Scientist: The target is a RES domain-containing protein, with this sequence: MSPRTLPDARTAWRIGDPDGEFPIWDDGGARRTAGRWHEAGAGVIYASLSYSTAMLEKLVHYSGDLPRNQHFIEVGIPAGTSYEVLSEAHHPGWSDRGGDVARRFGAAWYDERRSAILIVPSVVARMERNVVFNTAHPDFAGVSVGLEAPVWWDERLFRR

The starting minibinder is: MRIDSYREAARYLREYARRQPALGNELSPHSLRVLEEAARLFEASAAQGGDKDLAARAISLVDLESTDRELEDFVKAVDEHRNR

Computed backbone of the complex, before any changes:
């Protein structure tokens, strides 16, 4: 079964600390630590299909203090890139806090190299989607990244 | 769910859009434009002997913009037709 491919280029956004242990565009963090859609050891990178979703995904790990030293990158996903969309209706429990359903799905997608990207719903922003890149997939070589620029956080985001 | 032609796929999408208000699911203008564009692409594919690239573009529009179970089932059915 051939995977579906993007008819047009898409943009994704990833936010991180450029002075962190790994570069912003790097699969080192995922290789060390499991996430919602991957087991530890997998060569994946997460991004969001909108900039505001990327901001929200970062913010949910903070309380009282805005994230420091965060930069964003634009990620260019060319036309022809293979993709798969997780069907929420066919995978109930994908948003559970334990993450078992999502992690099992993502691990299978990754191990089977079904597509270069997996498009998944955002738990944080339920009407929005994130994208998981398989860095080992042949189509990943076509993905491009733009220059880093700092994220501006409005102080009201955590004002009480 | 089963879809047996791209012309059928186009009709399905237009009927889906038409019946949403009665179900309480008013679609945004953007969503209506996406569904109509997908329907037009399915028709164009049918007119060109089942052109798979046009069908793939139509599928992508629905697939990437839909969170509704009915449209998710539709995408699966049309993609299965495309792969036959």
């Amino acid at each position: 079964m051939s995977p579906r491919t993007l008819p047009d280029a898409r943009t994704a956004w990833r936010i991180g600390d450029p002075d962190g242990e790994f570069p912003i565009w790097d699969d080192g963090g995922a290789r060390r630590t499991a996430g919602r859609w991957h087991e530890a050891g997998a060569g994946v990178i997460y991004a969001s299909l909108s900039y505001s979703t990327a901001m929200l995904e970062k913010l949910v790990h903070y309380s009282g203090d805005l994230p420091r030293n965060q930069h964003f990158i634009e990620v260019g996903i060319p036309a022809g890139t293979s993709y798969e969309v997780l069907s929420e209706a066919h995978h109930p429990g994908w948003s559970d806090r334990g993450g078992d359903v999502a992690r099992r799905f993502g691990a299978a997608w990754y191990d089977e190299r079904r597509s270069a990207i997996l498009i998944v719903p955002s738990v944080v922003a339920r009407m929005e989607r994130n994208v998981v890149f398989n860095t080992a997939h042949p189509d990943f070589a076509g993905v491009s990244v733009g220059l880093e620029a700092p994220v501006w956080w409005d102080e009201r985001l955590f004002r009480r | 769910m089963r879809i047996d032609s791209y012309r059928e796929a186009a009709r399905y999408l237009r009927e889906y859009a038409r019946r949403q208000p009665a179900l309480g699911n008013e679609l945004s203008p953007h969503s209506l434009r996406v569904l109509e564009e997908a329907a037009r692409l399915f028709e164009a594919s049918a007119a060109q002997g089942g052109d798979k690239d046009l069908a793939a573009r139509a599928i992508s529009l629905v697939d990437l913009e839909s969170t509704d179970r009915e449209l998710e089932d539709f995408v699966k059915a049309v993609d299965e037709h495309r792969n036959r």

Colleague: All the structures are predictions, and each outcome comes from comparing computed interfaces, not from measurement.

Scientist: The first trial is I59H, in the binder's helix 3, where Ile59 only grazes the target's Arg4. How does it fare?

Colleague: It scores below the parent, here the starting design. The variant has no reliable placement on the target, so contacts cannot explain why.

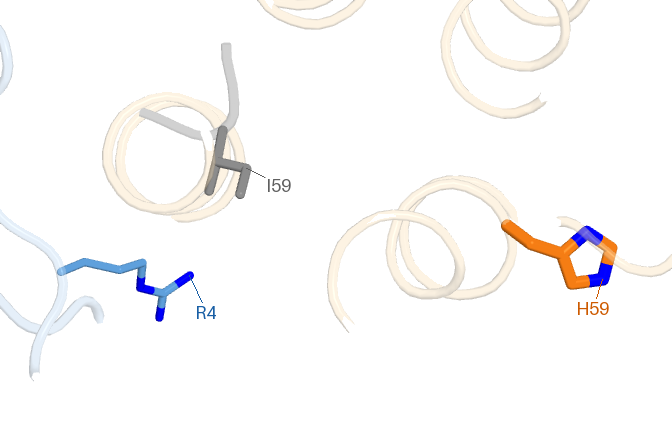
I59H near the target's Arg4, overlaid on the parent's pose, with the old side chain gray, the new one orange and target residues blue. Only one of the repeated predictions is pictured each time, with dashes for its possible hydrogen bonds; a bond that most other predictions lack is treated as absent in the text.

Scientist: What about L64Y, in the same helix? Leu64 has a backbone hydrogen bond with the target's Arg129.

Colleague: It is expected to be a weaker binder, and its pose is uncertain. A backbone bond needs no particular side chain, so the trouble may be how tyrosine's ring fits.

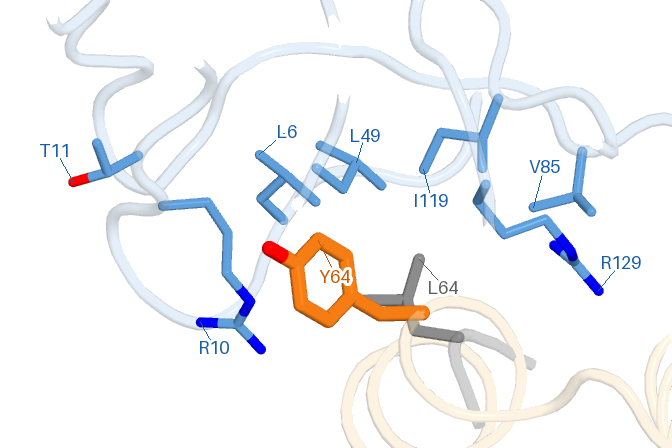
L64Y with the target's Leu6, Val85, Ile119 and Arg129.

Scientist: Also in helix 3, Arg57 rests on the target's Pro7 and forms a salt bridge with its Asp8. What does R57M do?

Colleague: That scores below the parent, with no dependable pose. Methionine cannot form the salt bridge, which may matter in this design.

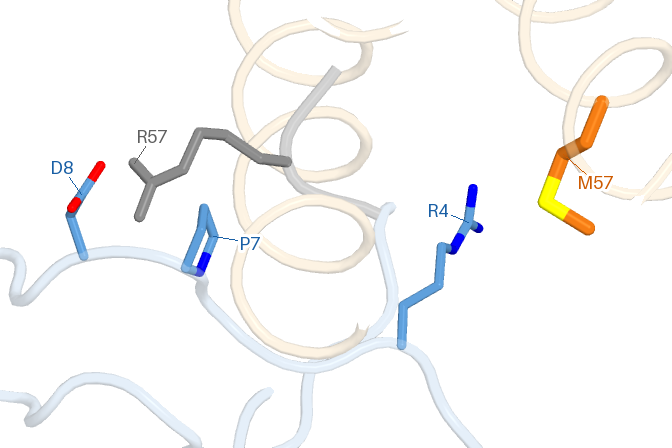
R57M overlaid on the parent's pose, near the target's Pro7 and Asp8.

Scientist: And R57V/E72Y? Besides Arg57, it replaces Glu72 in helix 4, which touches and hydrogen-bonds to the target's Ser87.

Colleague: The pair is expected to be a weaker binder. Its placement is unresolved, and neither change can be singled out. The starting design remains the parent.

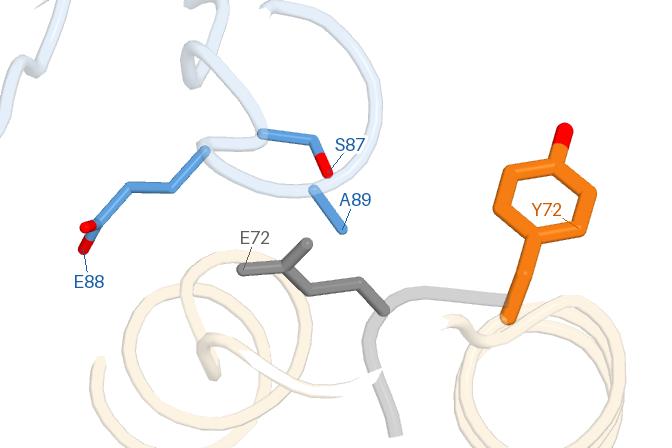
E72Y with the target's Ser87, Glu88 and Ala89.

Scientist: Next is D63E, in helix 3. On the target, Asp63 forms a salt bridge with Arg4, hydrogen-bonds to Tyr83, lies against Tyr83 and Val85, and has a backbone bond with Arg129.

Colleague: This scores far above the parent and replaces it. Glu63 keeps all those contacts. The binder's Ala56 and Ile59 now settle against the target's Arg4, and Ser60 hydrogen-bonds to its Tyr83. Meanwhile, Arg57 leaves the target's Pro7 and Asp8, and Arg69 loses a bond to the backbone of its Ala89. Glutamate offers the same charge with one more methylene, and that reach probably lets the helix sit more snugly.

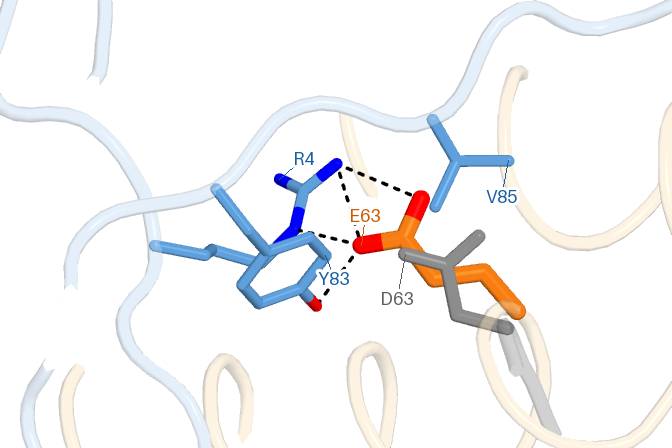
D63E with the target's Arg4, Tyr83 and Val85.

Scientist: On that parent, what about S66D/D79T? Ser66, in the loop between helices 3 and 4, has a backbone bond with the target's Arg129. Asp79, in helix 4, now forms a salt bridge with its Arg4.

Colleague: It is expected to be a much weaker binder. Asp66 and Thr79 only skim those arginines, and Ala56 loses contact with the target's Arg4. Losing the salt bridge is a plausible cost, though the changes cannot be separated.

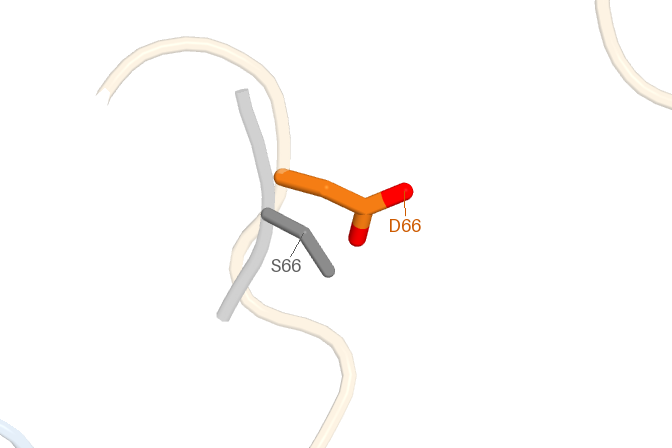
S66D, with no target residue close enough to be drawn.

Scientist: How about E72K? Glu72 now lies along the target's Ser87, Glu88 and Ala89, bonding to Ser87 and the backbone of the other two, with its charge close to Glu88's.

Colleague: The variant scores far below the parent. Lys72 forms a salt bridge with the target's Glu88, but brings positive charge near its Arg129 and gives up the earlier hydrogen bonds. The binder's Asp73 also loses its bond to the target's His90. Those bonds seem to matter more than the new charge pair.

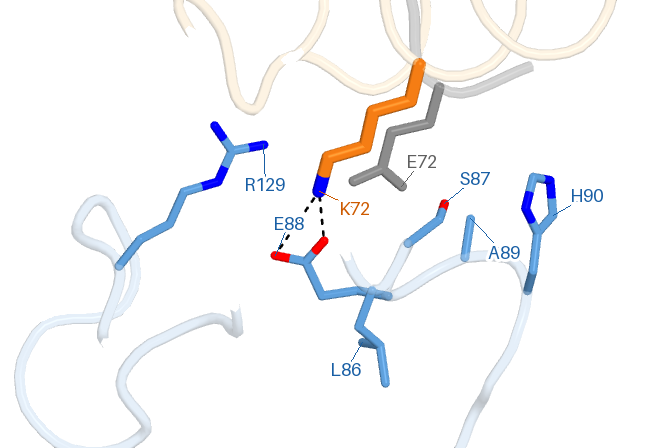
E72K with the target's Ser87, Glu88, Ala89, His90 and Arg129.

Scientist: Then S60Y/E65Y, both in helix 3. Ser60 touches the target's Pro7 and Tyr83 and hydrogen-bonds to the latter, while Glu65 just brushes its Arg129.

Colleague: A much weaker binder is expected. Tyr60 touches the target's Leu6, Pro7 and Tyr83 and bonds to its Arg10, while Tyr65 finds no lasting partner. Arg57 regains its salt bridge, but Ala56, Glu63 and Leu64 each lose some packing. The ring at 60 may displace the helix, though this trial does not isolate it.

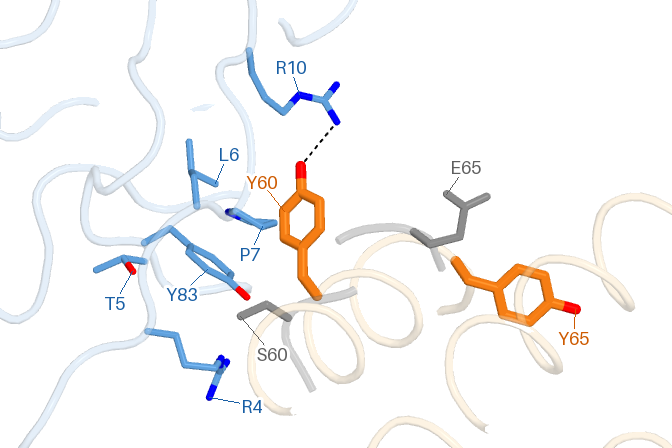
S60Y/E65Y with the target's Leu6, Pro7, Arg10 and Tyr83.

Scientist: What about S60T alone, at that same contact with the target's Pro7 and Tyr83?

Colleague: It scores far below the parent. Thr60 keeps serine's contacts, including the hydrogen bond, yet the binder's Ala56, Leu64 and Thr67 lose contact with the target's Arg4, Pro7 and Arg129, respectively. Even an added methyl may be too much here.

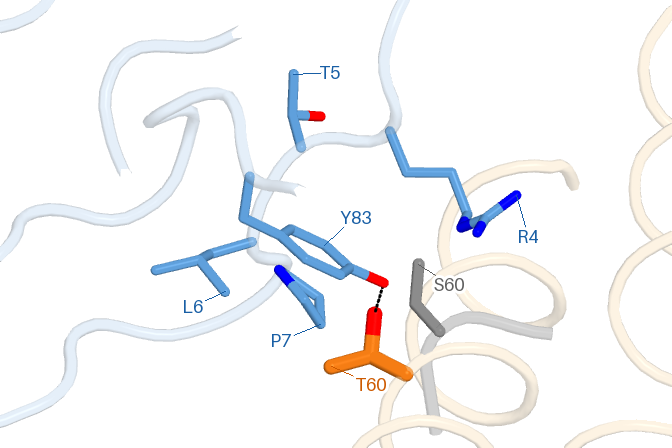
S60T with the target's Arg4, Pro7 and Tyr83.

Scientist: And S66F, at the loop serine whose backbone bonds with the target's Arg129?

Colleague: That is expected to be a much weaker binder. The prediction cannot place it with confidence, so the cause stays open.

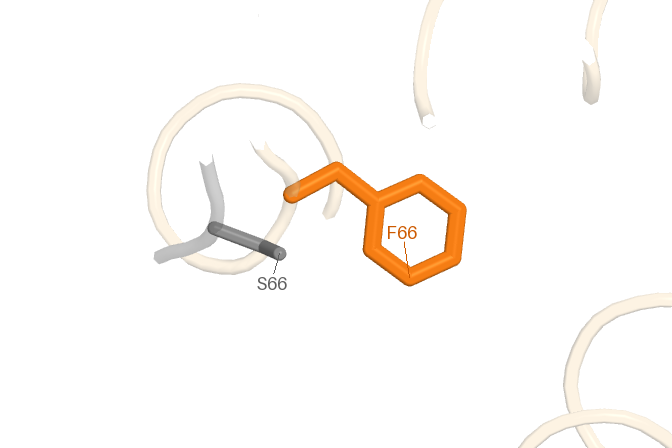
S66F overlaid on the parent's pose, with no target residue close enough to be drawn.

Scientist: Next comes L64V. In this parent, Leu64 nestles against the target's Leu6, Pro7 and Tyr83, as well as making its backbone bond.

Colleague: It falls far below the parent in score, and its pose is unreliable. Valine is hydrophobic too, but shorter and less suited to helices, so it may fill this patch poorly.

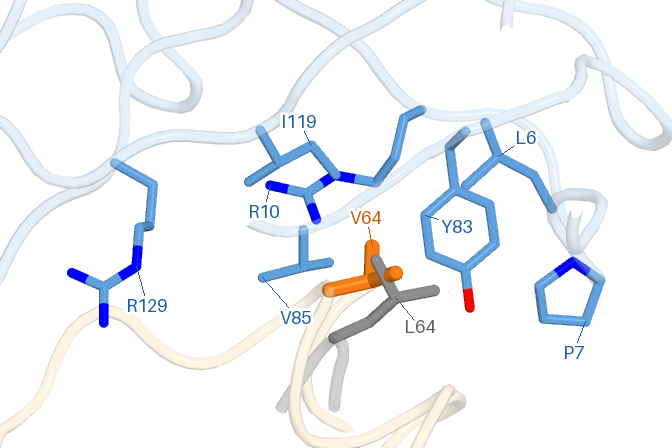
L64V with the target's Leu6, Pro7, Tyr83 and Arg129.

Scientist: What happens with A56Q/K76R? Ala56 in helix 3 touches the target's Arg4, and Lys76 in helix 4 leans on its His90.

Colleague: Together they score far below the parent. Both contacts persist, Arg76 adds a hydrogen bond to the target's His90, and Arg57 returns to its Pro7 and Asp8. Glu72 loses its packing against the target's Ala89, but the contacts do not account for so large a drop.

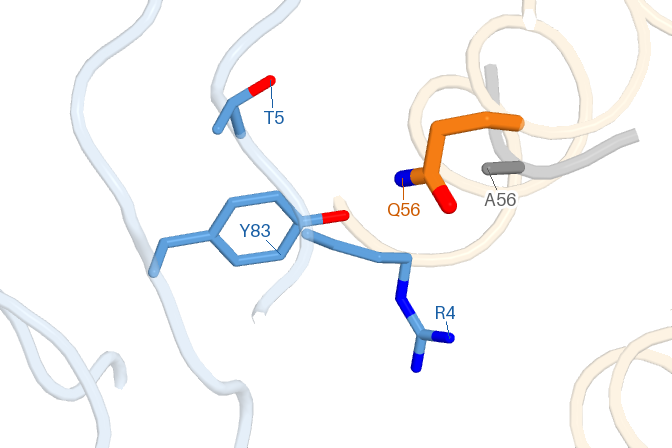
A56Q with the target's Arg4, Thr5 and Tyr83.

Scientist: How does S60V fare, replacing the serine that bonds to the target's Tyr83?

Colleague: It is expected to be a much weaker binder. Val60 still touches the target's Pro7 and Tyr83, but neither it nor Glu63 hydrogen-bonds to Tyr83. Ala56 and Ile59 also come off the target's Arg4. Since threonine keeps the hydroxyl and fares poorly too, added bulk is the likelier common cause.

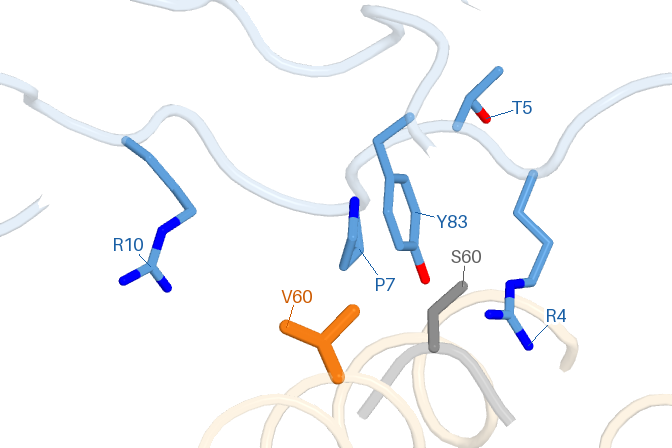
S60V with the target's Arg4, Pro7 and Tyr83.

Scientist: And L64F, where leucine meets the target's Leu6, Pro7 and Tyr83?

Colleague: This scores far below the parent, with no trustworthy placement. Taken with tyrosine and valine, it suggests that the site needs leucine's shape as well as its hydrophobicity.

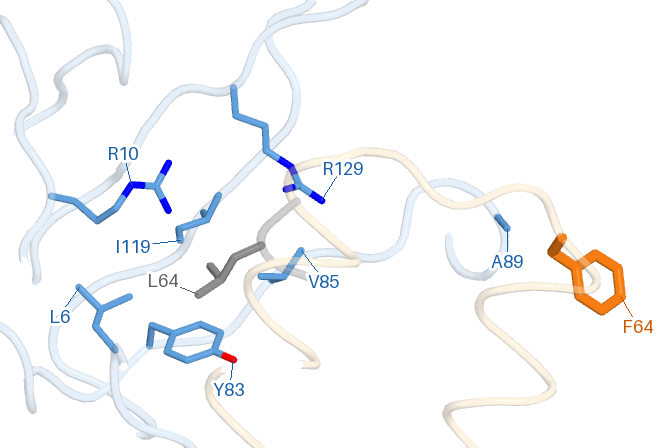
L64F overlaid on the parent's pose, with the target's Leu6, Tyr83, Val85 and Arg129.

Scientist: What about K76I alone, at the lysine resting on the target's His90?

Colleague: A weaker binder is expected. Ile76 keeps that contact, but Glu72 loses its bond to the target's Ser87 and its packing against Ala89, and Asp73 loses its bond to His90. The branched side chain may shift helix 4. The parent still carries only D63E.

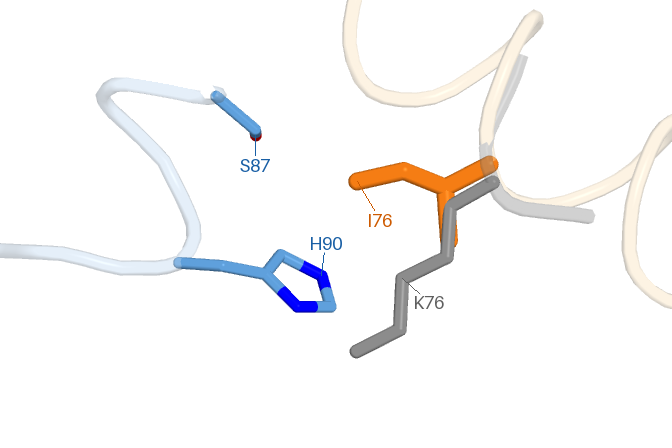
K76I with the target's Ser87 and His90.

Scientist: Now E72Q. Glu72 bonds along the target's Ser87 to Ala89 stretch, near the negative Glu88.

Colleague: It scores above the parent and is carried forward. Gln72 touches the target's Ser87 and Ala89, and hydrogen-bonds to Glu88 and the backbone of Ala89. A neutral amide of similar size probably relieves repulsion while preserving hydrogen bonding, without lysine's positive charge near the target's Arg129.

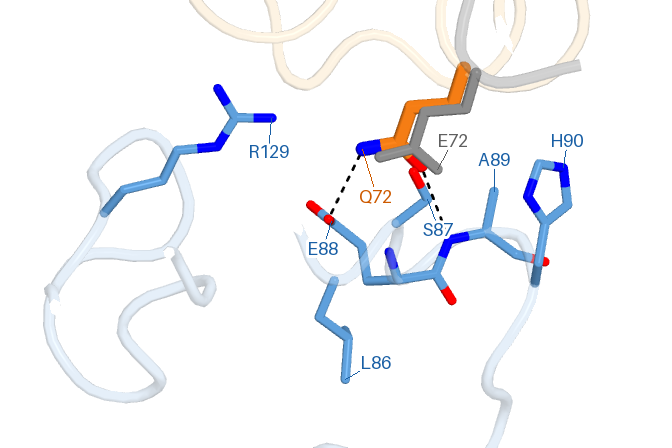
E72Q with the target's Ser87, Glu88, Ala89 and Arg129.

Scientist: What about S66F/T67R, in the loop? Ser66 has its backbone bond with the target's Arg129, and Thr67 lies against that arginine.

Colleague: This is expected to be a stronger binder, and it becomes the parent. Phe66 hardly meets the target. Arg67 forms a salt bridge with the target's Glu88, bonds to the backbone of its Arg126, Met127 and Glu128, and lies against Arg129 despite their like charges. Gln72 also gains a bond to the target's Ser87. Arg67 looks the likelier contributor, since S66F alone scores far below the earlier parent, but no variant isolates T67R.

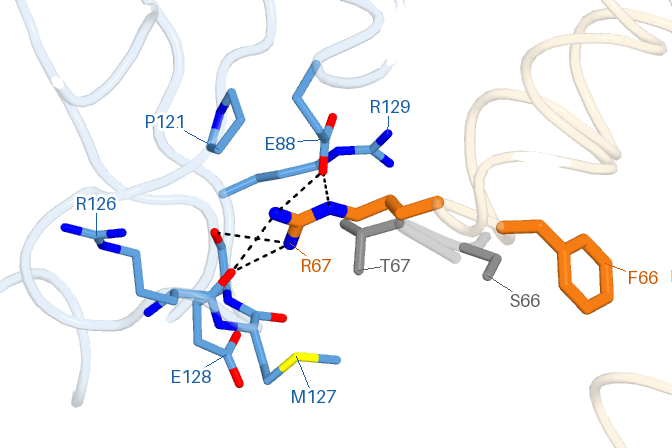
S66F/T67R with the target's Glu88, Arg126, Met127, Glu128 and Arg129.

Scientist: Which design is best overall?

Colleague: The one carrying D63E/S66F/T67R/E72Q, which scores far above the start and has a confidently predicted interface. Its sequence is: MRIDSYREAARYLREYARRQPALGNELSPHSLRVLEEAARLFEASAAQGGDKDLAARAISLVELEFRDRELQDFVKAVDEHRNR

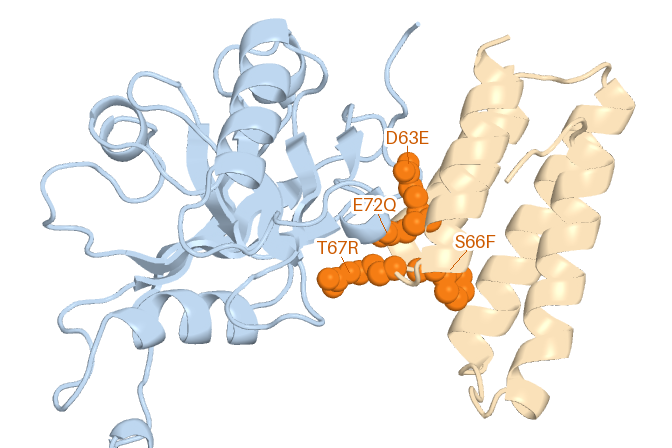
The final complex, with the target pale blue, the binder pale orange and side chains that differ from the start as orange spheres.

Scientist: So what does this target want from a binder?

Colleague: In helix 3, the predictions favor glutamate at 63, reaching the target's Arg4 and Tyr83, a small serine at 60 bonding to Tyr83, and leucine at 64 against Leu6, Pro7 and Tyr83. The binder's Ala56, Ile59 and negatively charged Asp79 also meet the target's Arg4.

In the loop, they favor arginine at 67, so far only alongside Phe66, to engage the target's Glu88 and nearby backbone. In helix 4, they favor neutral glutamine at 72 along the target's Ser87 to Ala89, with Asp73 and Lys76 meeting its His90.

They disfavor extra bulk at 60, rings or valine at 64, lysine at 72 and isoleucine at 76. A new salt bridge or hydrogen bond seems to count for little when it costs the neighboring residues their fit.